# Reshaping a minibinder against an Exiguobacterium ligase

How does a small helical protein hold on to a surface where nonpolar side chains lie among charges and exposed backbone? Covering nonpolar groups is generally favorable, but a polar group that loses its water needs a new partner. That is the problem posed by this patch of strands and loops on the UDP-N-acetylmuramoylalanyl-D-glutamyl-2,6-diaminopimelate ligase of Exiguobacterium.

The target sequence, which may be one domain of the enzyme: MQERTLRDVLATLDSVLSWSYLDHPEEMTIRGIGTTPEKINKMFLYICKRPINERGVDLVRAAIRNGAVAIVTDRPIDARVPVIYCRDVERAREQLQTLFAMEGNHAKHTER

The starting minibinder, 79 residues long: DVNVKELTPDQLIVYIMIQETQGKVKIFLKLRDKLEIKVAKGDKGAAEELEKAQNSIEKLAVVLFALINKFRKMLRESQ

Folding the sequences together gives this model.
């Protein structure tokens, strides 16, 4: 189980420009990340790579139904979970994939 | 999930501002989508316009999220 907090997510992203509703990001557990609604499980962060059309709202709703508790996107939208606006979603995806893989890659020097 | 009929006049005003701001965001998102295609095809003239669209979306995102946060606070305080 590679849990992080939303605080950890915000700290690893280098281009977060704004977000909706975050009272206590250190208290929100993120158990993983996904880039499609089908890959979202409970307490996941959804990284929304929008299509050219307006179907991105439908994808967000599907991800939330599947358990997303936060969204990273380049489409500012109203949602019932925190929305983190980043201009470069692909860069954000790369940073978050590294964050959630870190304990597997560096377990030896963090075993103390 | 908003029941418009139950909003106070002040809450309704903020709700309407959210809807209007989202409408503006949608317009600039469509423009950005088109400009991204042009830049990907090598249209050098589109890159400056893409940056302008990105800056407009950023400004609207700040406004949208501030309004959403204000609306949620108003709802909590009225209950």
């Amino acid at each position: 189980m590679q849990e992080r907090t939303l605080r950890d997510v915000l700290a690893t992203l280098d281009s977060v420009l704004s977000w909706s509703y975050l009272d206590h990001p250190e208290e929100m557990t993120i158990r993983g990340i996904g880039t499609t609604p089908e890959k979202i499980n409970k307490m996941f962060l959804y990284i929304c790579k929008r299509p050219i059309n307006e179907r991105g709202v439908d994808l967000v709703r599907a991800a939330i139904r599947n358990g997303a508790v936060a969204i990273v996107t380049d489409r500012p939208i109203d949602a019932r979970v925190p929305v983190i606006y980043c201009r470069d979603v692909e860069r954000a995806r790369e940073q978050l994939q590294t964050l959630f893989a870190m304990e597997g890659n560096h377990a030896k020097h963090t075993e103390r | 999930d908003v029941n418009v009929k139950e909003l106070t006049p002040d809450q309704l005003i903020v709700y309407i501002m959210i809807q209007e701001t989202q409408g503006k965001v949608k317009i600039f998102l469509k423009l950005r989508d088109k400009l991204e295609i042009k830049v990907a095809k090598g249209d050098k003239g589109a890159a400056e316009e893409l940056e302008k669209a990105q800056n407009s979306i950023e400004k609207l995102a700040v406004v949208l999220f501030a309004l959403i946060n204000k609306f949620r606070k108003m709802l909590r305080e009225s209950q």

At the start, the binder's first helix lies against target R50, D74, R75 and P76, while its second runs from target R87 past Y85 to Y21. Each candidate is made from the working design, the best sequence up to that point, and compared with it. All structures and binding outcomes here are computed predictions, not measurements.

1. With K30G in place, predicted binding stays about level. Position 30 is on the first helix, and neither lysine nor glycine keeps a steady contact with the target there. Elsewhere, binder R72 loses its hydrogen bond to the backbone of target A79, at no evident cost. The working design keeps K30.

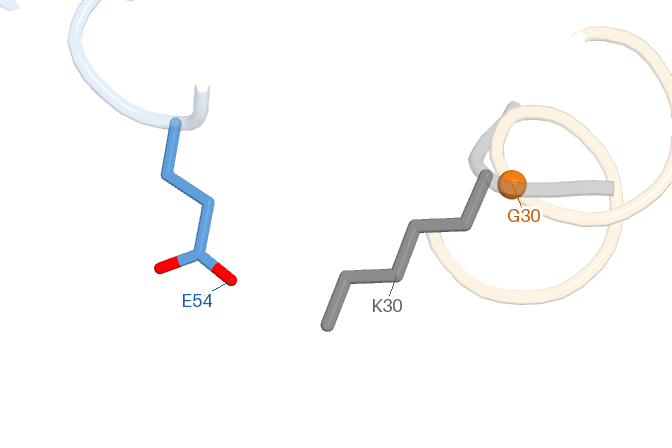
K30G is shown with target E54, with the old side chain in gray, the new in orange and the target in blue. These views use one predicted model apiece and draw its polar contacts as dashes; the description keeps to bonds found in a majority of the models.

2. Relative to the working design, F65E is predicted to make a far poorer binder and is dropped. On the second helix, F65 rests against target S18, W19, S20, P76, V83 and Y85, whereas the glutamate version finds no reliable placement. A likely reason is the cost of burying a negative charge where none of these neighbors can balance it.

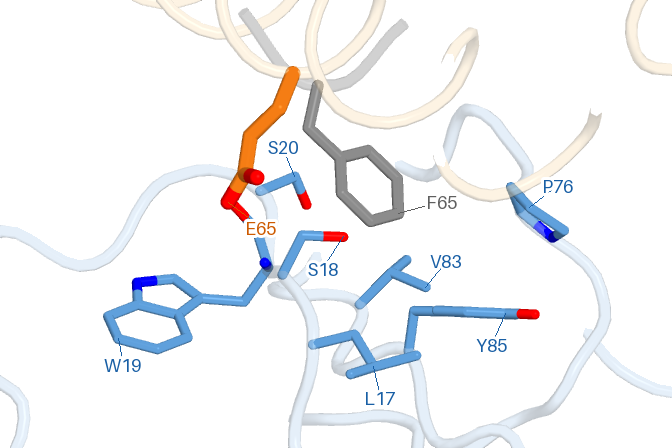
F65E is laid onto the earlier design's pose, among target S18, W19, S20, P76, V83 and Y85.

3. Predicted affinity after L29Q stands far below that of the working design. The leucine, on the first helix, lies against target R75, and with glutamine the complex cannot be modelled with confidence. Arginine has a hydrocarbon stem beneath its charged tip, which probably suits leucine better than a polar amide. L29 stays.

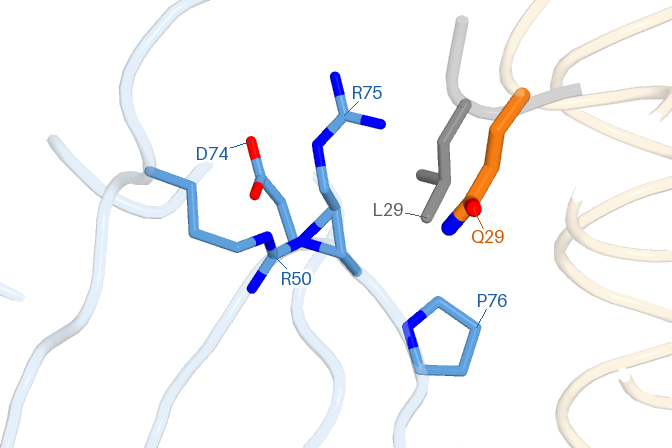
L29Q is shown with target R50, D74, R75 and P76.

4. Here is the prediction for Q54L with F65H: binding is sharply down. On the second helix, Q54 leans on target R87 and F65 fills the patch around target W19 and Y85. Once both are replaced, no dependable arrangement emerges. The loss cannot be assigned to either change alone, and the pair is set aside.

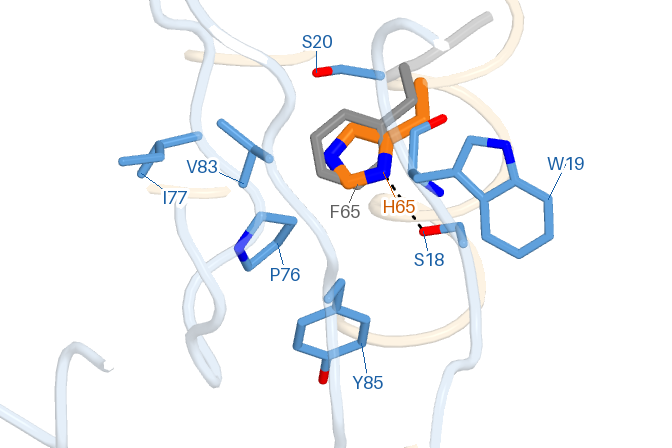
F65H is shown with target S18, W19, S20, P76, I77, V83 and Y85.

5. Through R32Y and L64F the binder changes on both helices, and its predicted affinity rises. Binder R32 forms a salt bridge and a backbone hydrogen bond with target D74, but sits close to the like charges of target R50 and R75; tyrosine only grazes those arginines. Binder F64 keeps leucine's contacts with target P76 and I77 and extends to D78. Less repulsion and broader packing may each help, though this candidate does not separate them. Both changes enter the working design.

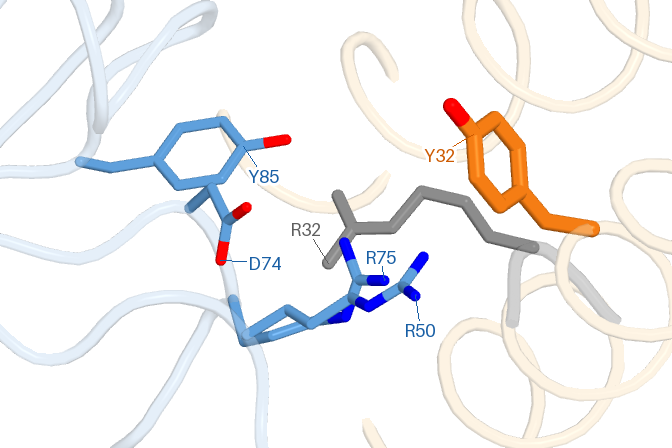
R32Y is shown with target R50, D74, R75 and Y85.

6. The sequence containing A61G is predicted to bind more tightly. On the second helix, alanine's methyl group presses against target P76 and Y85, which glycine hardly reaches. Farther along, binder R72 settles against target Y21 and binder R76 gains a salt bridge to target D23. Glycine usually costs helix stability, but here the missing methyl may let the helix seat better. G61 is carried forward.

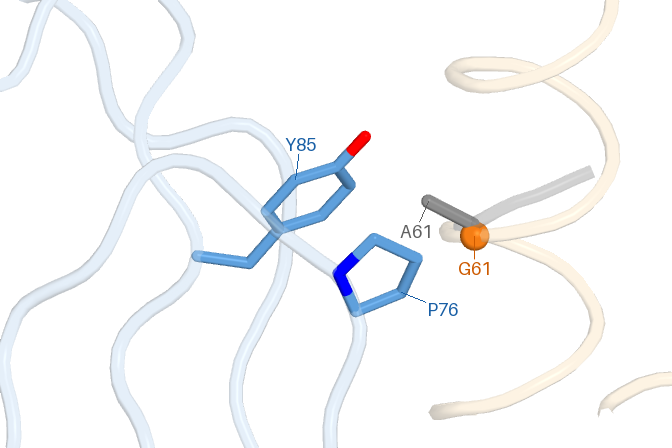
A61G is shown with target P76 and Y85.

7. With Y32L, E36L and E58L in place, predicted binding falls steeply. Binder Y32 only brushes target R75, but E36 forms a salt bridge with target R50, as E58 does with target R87. The leucine version has no trustworthy bound structure. Removing acidic partners from the arginines is a plausible cause, although the individual effects are unknown. None of the changes is kept.

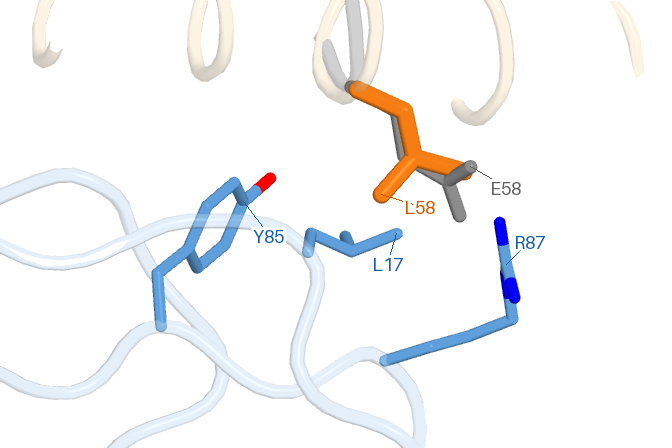
E58L is laid onto the earlier design's pose, beside target L17, Y85 and R87.

8. Relative to the working design, E36Q with I68V gives a poorer predicted binder. Neutral Q36 loses the salt bridge to target R50 and finds no lasting contact in its place. On the second helix, the shorter V68 still meets target D78 but no longer Y21, and binder R72 also leaves that tyrosine. Lost charge pairing, lost packing or both could be responsible, and E36 and I68 remain.

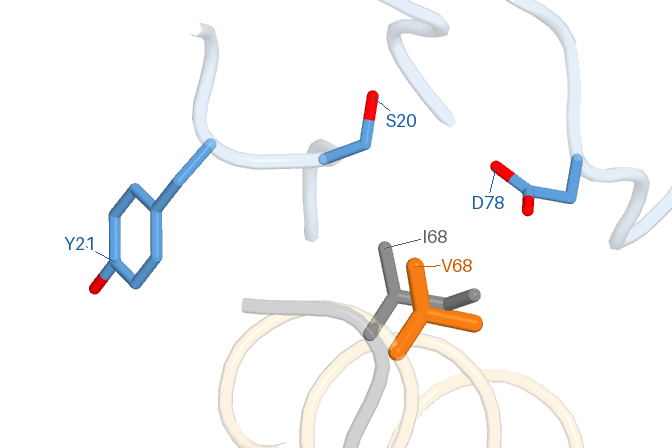
I68V is shown with target S20, Y21 and D78.

9. Computed affinity after D1N stands roughly level with that of the working design. This residue lies in the loop at the binder's amino terminus and has no persistent target contact as either acid or amide. Binder R72 again slips off target Y21, which suggests that this contact alone matters little. The change is not adopted.

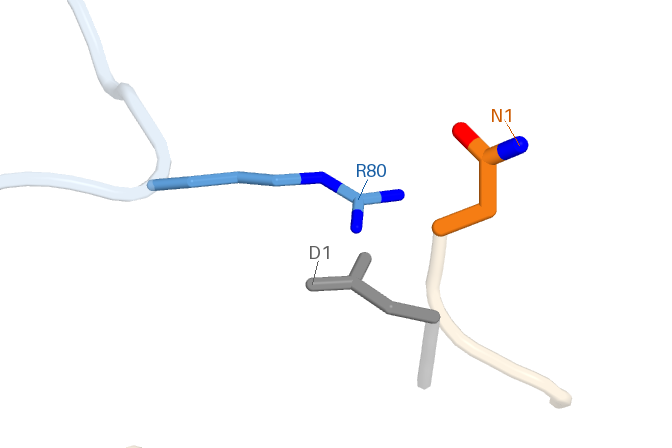
D1N is shown with target R80.

10. The prediction for E58F is that binding is down. Like glutamate, phenylalanine lies against target L17 and R87, but it cannot form the salt bridge to that arginine. A new hydrogen bond from the backbone of binder I57 to target Y85 apparently fails to compensate. Position 58 seems to need charge as well as packing, and E58 is retained.

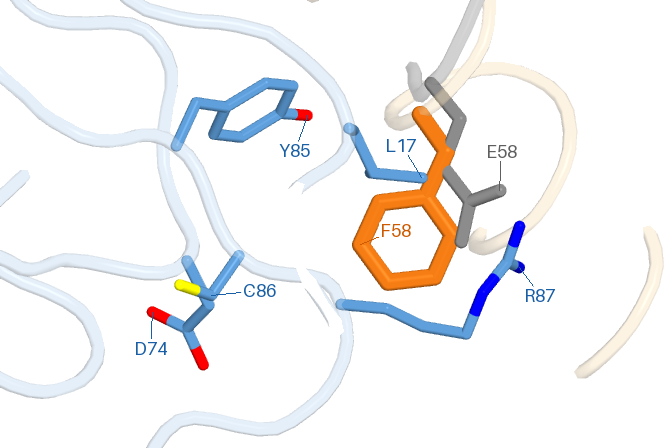
E58F is shown with target L17, Y85 and R87.

11. The binder is modified through F64V, and its expected affinity falls a long way. The phenyl ring spans target P76, I77 and D78, whereas valine reaches only P76, and the binder shifts on the target. A short side chain that branches next to the backbone probably cannot brace the helix against this loop. The working design keeps F64.

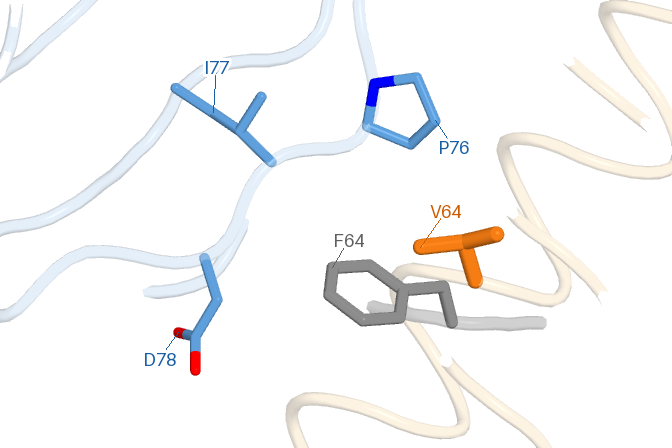
F64V is shown with target P76, I77 and D78.

12. The sequence containing V25I, V62I and F65H is modelled as binding more tightly. On the first helix, I25 keeps valine's contact with target P76. On the second, I62 rests against target L17 and S18, which valine scarcely touches. Binder H65 gives up phenylalanine's contacts with target P76 and V83 but stays against S18, W19, S20 and Y85, adding hydrogen bonds to S18 and the I77 backbone. Histidine thus offers a flat ring that can also satisfy polar groups. Since F65H is also part of the much weaker candidate 4, the accompanying residues seem to matter, and no single change earns the credit. All three join the working design.

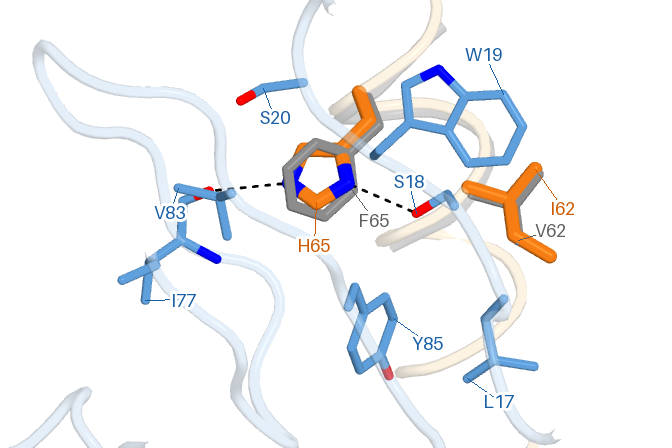
F65H and V62I are shown with target L17, S18, W19, S20, I77, V83 and Y85.

13. With I25Y in place, predicted binding drops sharply. Tyrosine meets target P76 just as isoleucine does, and binder H65 gains a contact with the same proline. The contacts do not explain the loss, though the ring may be too bulky for this position. I25 stays.

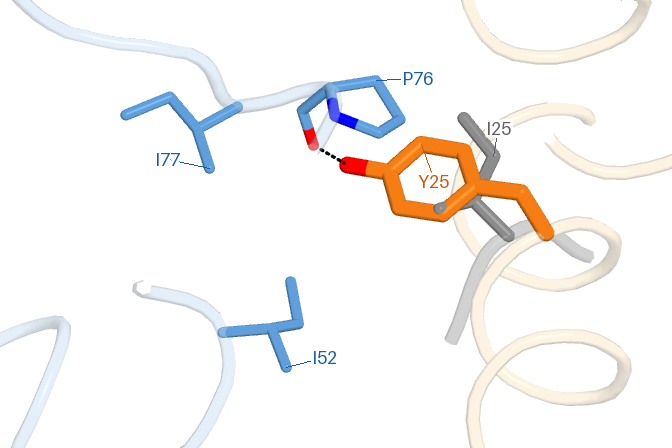
I25Y is shown with target I52, P76 and I77.

14. Relative to the working design, Q54D, I62Y and R76K together make a far poorer predicted binder. Binder position 54 loses only glancing contacts with target R75 and Y85, and K76 preserves the salt bridge to target D23. Binder Y62, despite its size, merely skims target L17 and S18, where isoleucine fits closely. That lost packing is a reasonable suspect, but it is not tested alone. All three changes are discarded.

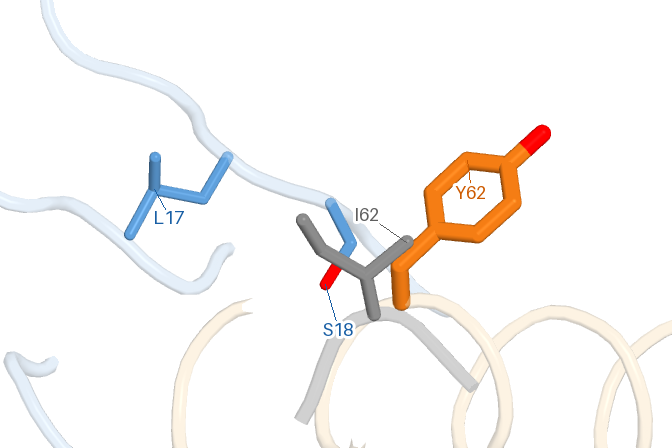
I62Y is shown with target L17 and S18.

15. Expected affinity after D33L stands far below that of the working design. This first-helix aspartate, paired with target R75 at the start, now forms a salt bridge with target R50. With leucine, the binder's placement becomes uncertain. The charge pair probably helps to anchor the first helix, and D33 is kept.

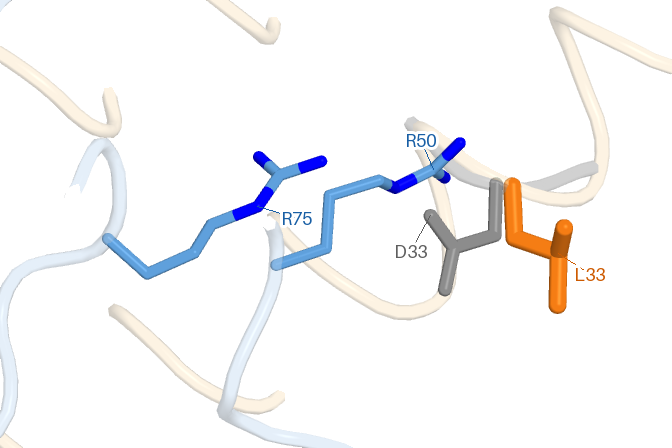
D33L is laid onto the earlier design's pose, beside target R50 and R75.

16. Here is the computed call for L29F: binding is down. Leucine now touches target I52 and R75, while phenylalanine keeps R75 but trades I52 for P76. Taken with L29Q, this suggests that the position needs both nonpolar character and a shape like leucine's. The working design is unchanged.

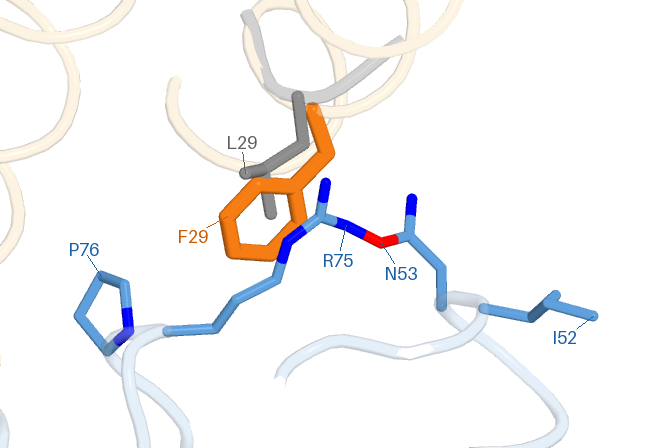
L29F is shown with target I52, N53, R75 and P76.

17. Through D33Q, I57V and F64I the binder is altered on both helices, and its predicted affinity plunges. The changes remove the charge that pairs with target R50, shorten a side chain resting on target P76, and take away the ring covering target P76 to D78. No convincing complex results. This agrees with D33L and F64V, although each change's share is unknown, and none is carried forward.

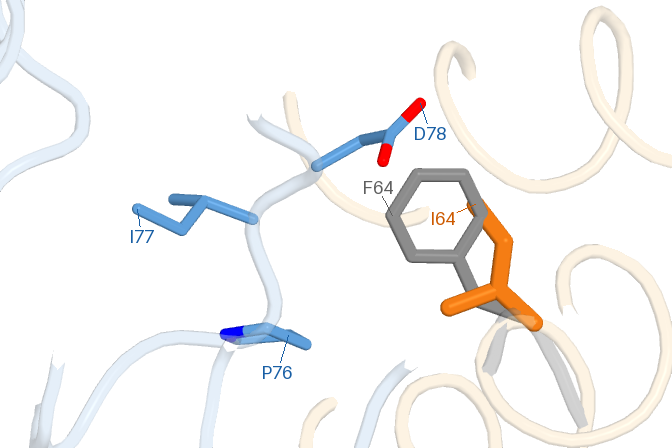
F64I is laid onto the earlier design's pose, beside target P76, I77 and D78.

18. The sequence containing V2L, K30D and Y32R is predicted to bind more loosely. Binder positions 2, in the terminal loop, and 30 have no stable target contact before or after. At position 32, arginine puts a positive charge near target R75, which tyrosine only brushes, and binder L29 loses its contact with target I52. Renewed repulsion would fit candidate 5, but neither candidate isolates it. These changes are left out.

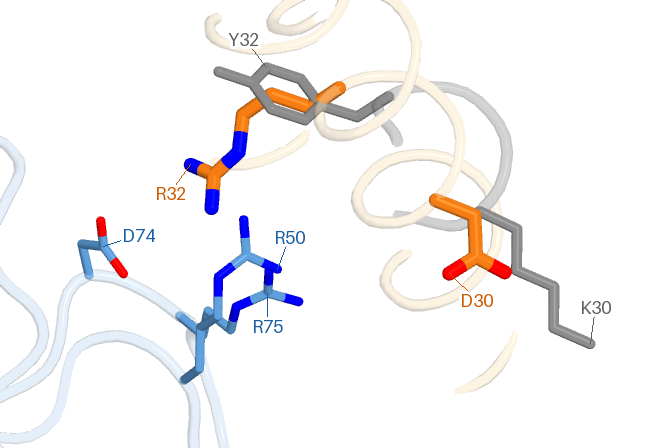
Y32R and K30D are shown with target R50, D74 and R75.

The best design overall is candidate 12, which carries V25I, R32Y, A61G, V62I, L64F and F65H. It is predicted to bind far better than the starting sequence, and its interface is modelled with confidence.

Its sequence: DVNVKELTPDQLIVYIMIQETQGKIKIFLKLYDKLEIKVAKGDKGAAEELEKAQNSIEKLGIVFHALINKFRKMLRESQ

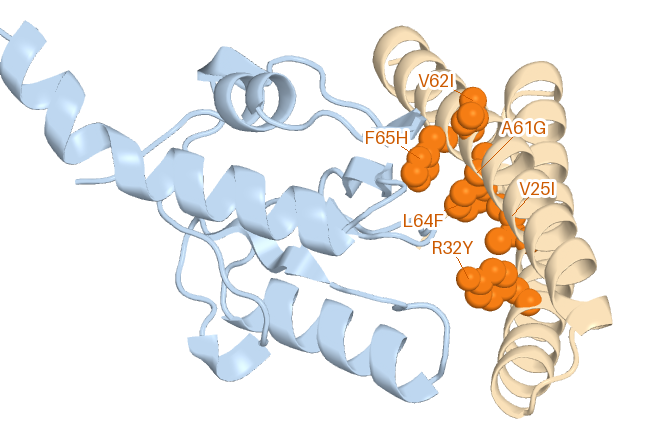
The whole final complex is shown with the target in pale blue, the binder in pale orange and the side chains that differ from the start as orange spheres.

The predictions favor a binder that fits closely around target P76 and the neighboring strands. On the binder, that means a broad ring at position 64 and medium aliphatic side chains at I25, L29, I57, I62 and I68, though the last three are varied only alongside other changes. Glycine is preferred to alanine at 61. Position 65 suits a flat ring, and in the final setting histidine adds hydrogen bonds to target S18 and the I77 backbone.

Around this center, the predictions favor complementary charges: binder D33 and E36 facing target R50, and binder E58 facing target R87, probably with an uncharged residue at binder position 32. In the modelled complex, the far end of the second helix also contributes, with binder N69 bonding to the backbone of target W19 and Y21 and binder R76 pairing with target D23. The changes to avoid, by these predictions, are neutralizing the acids that face the arginines, burying an acid at 65, putting glutamine at 29, shrinking 64 to a β-branched residue, and placing aromatic rings at 25, 29 or perhaps 62.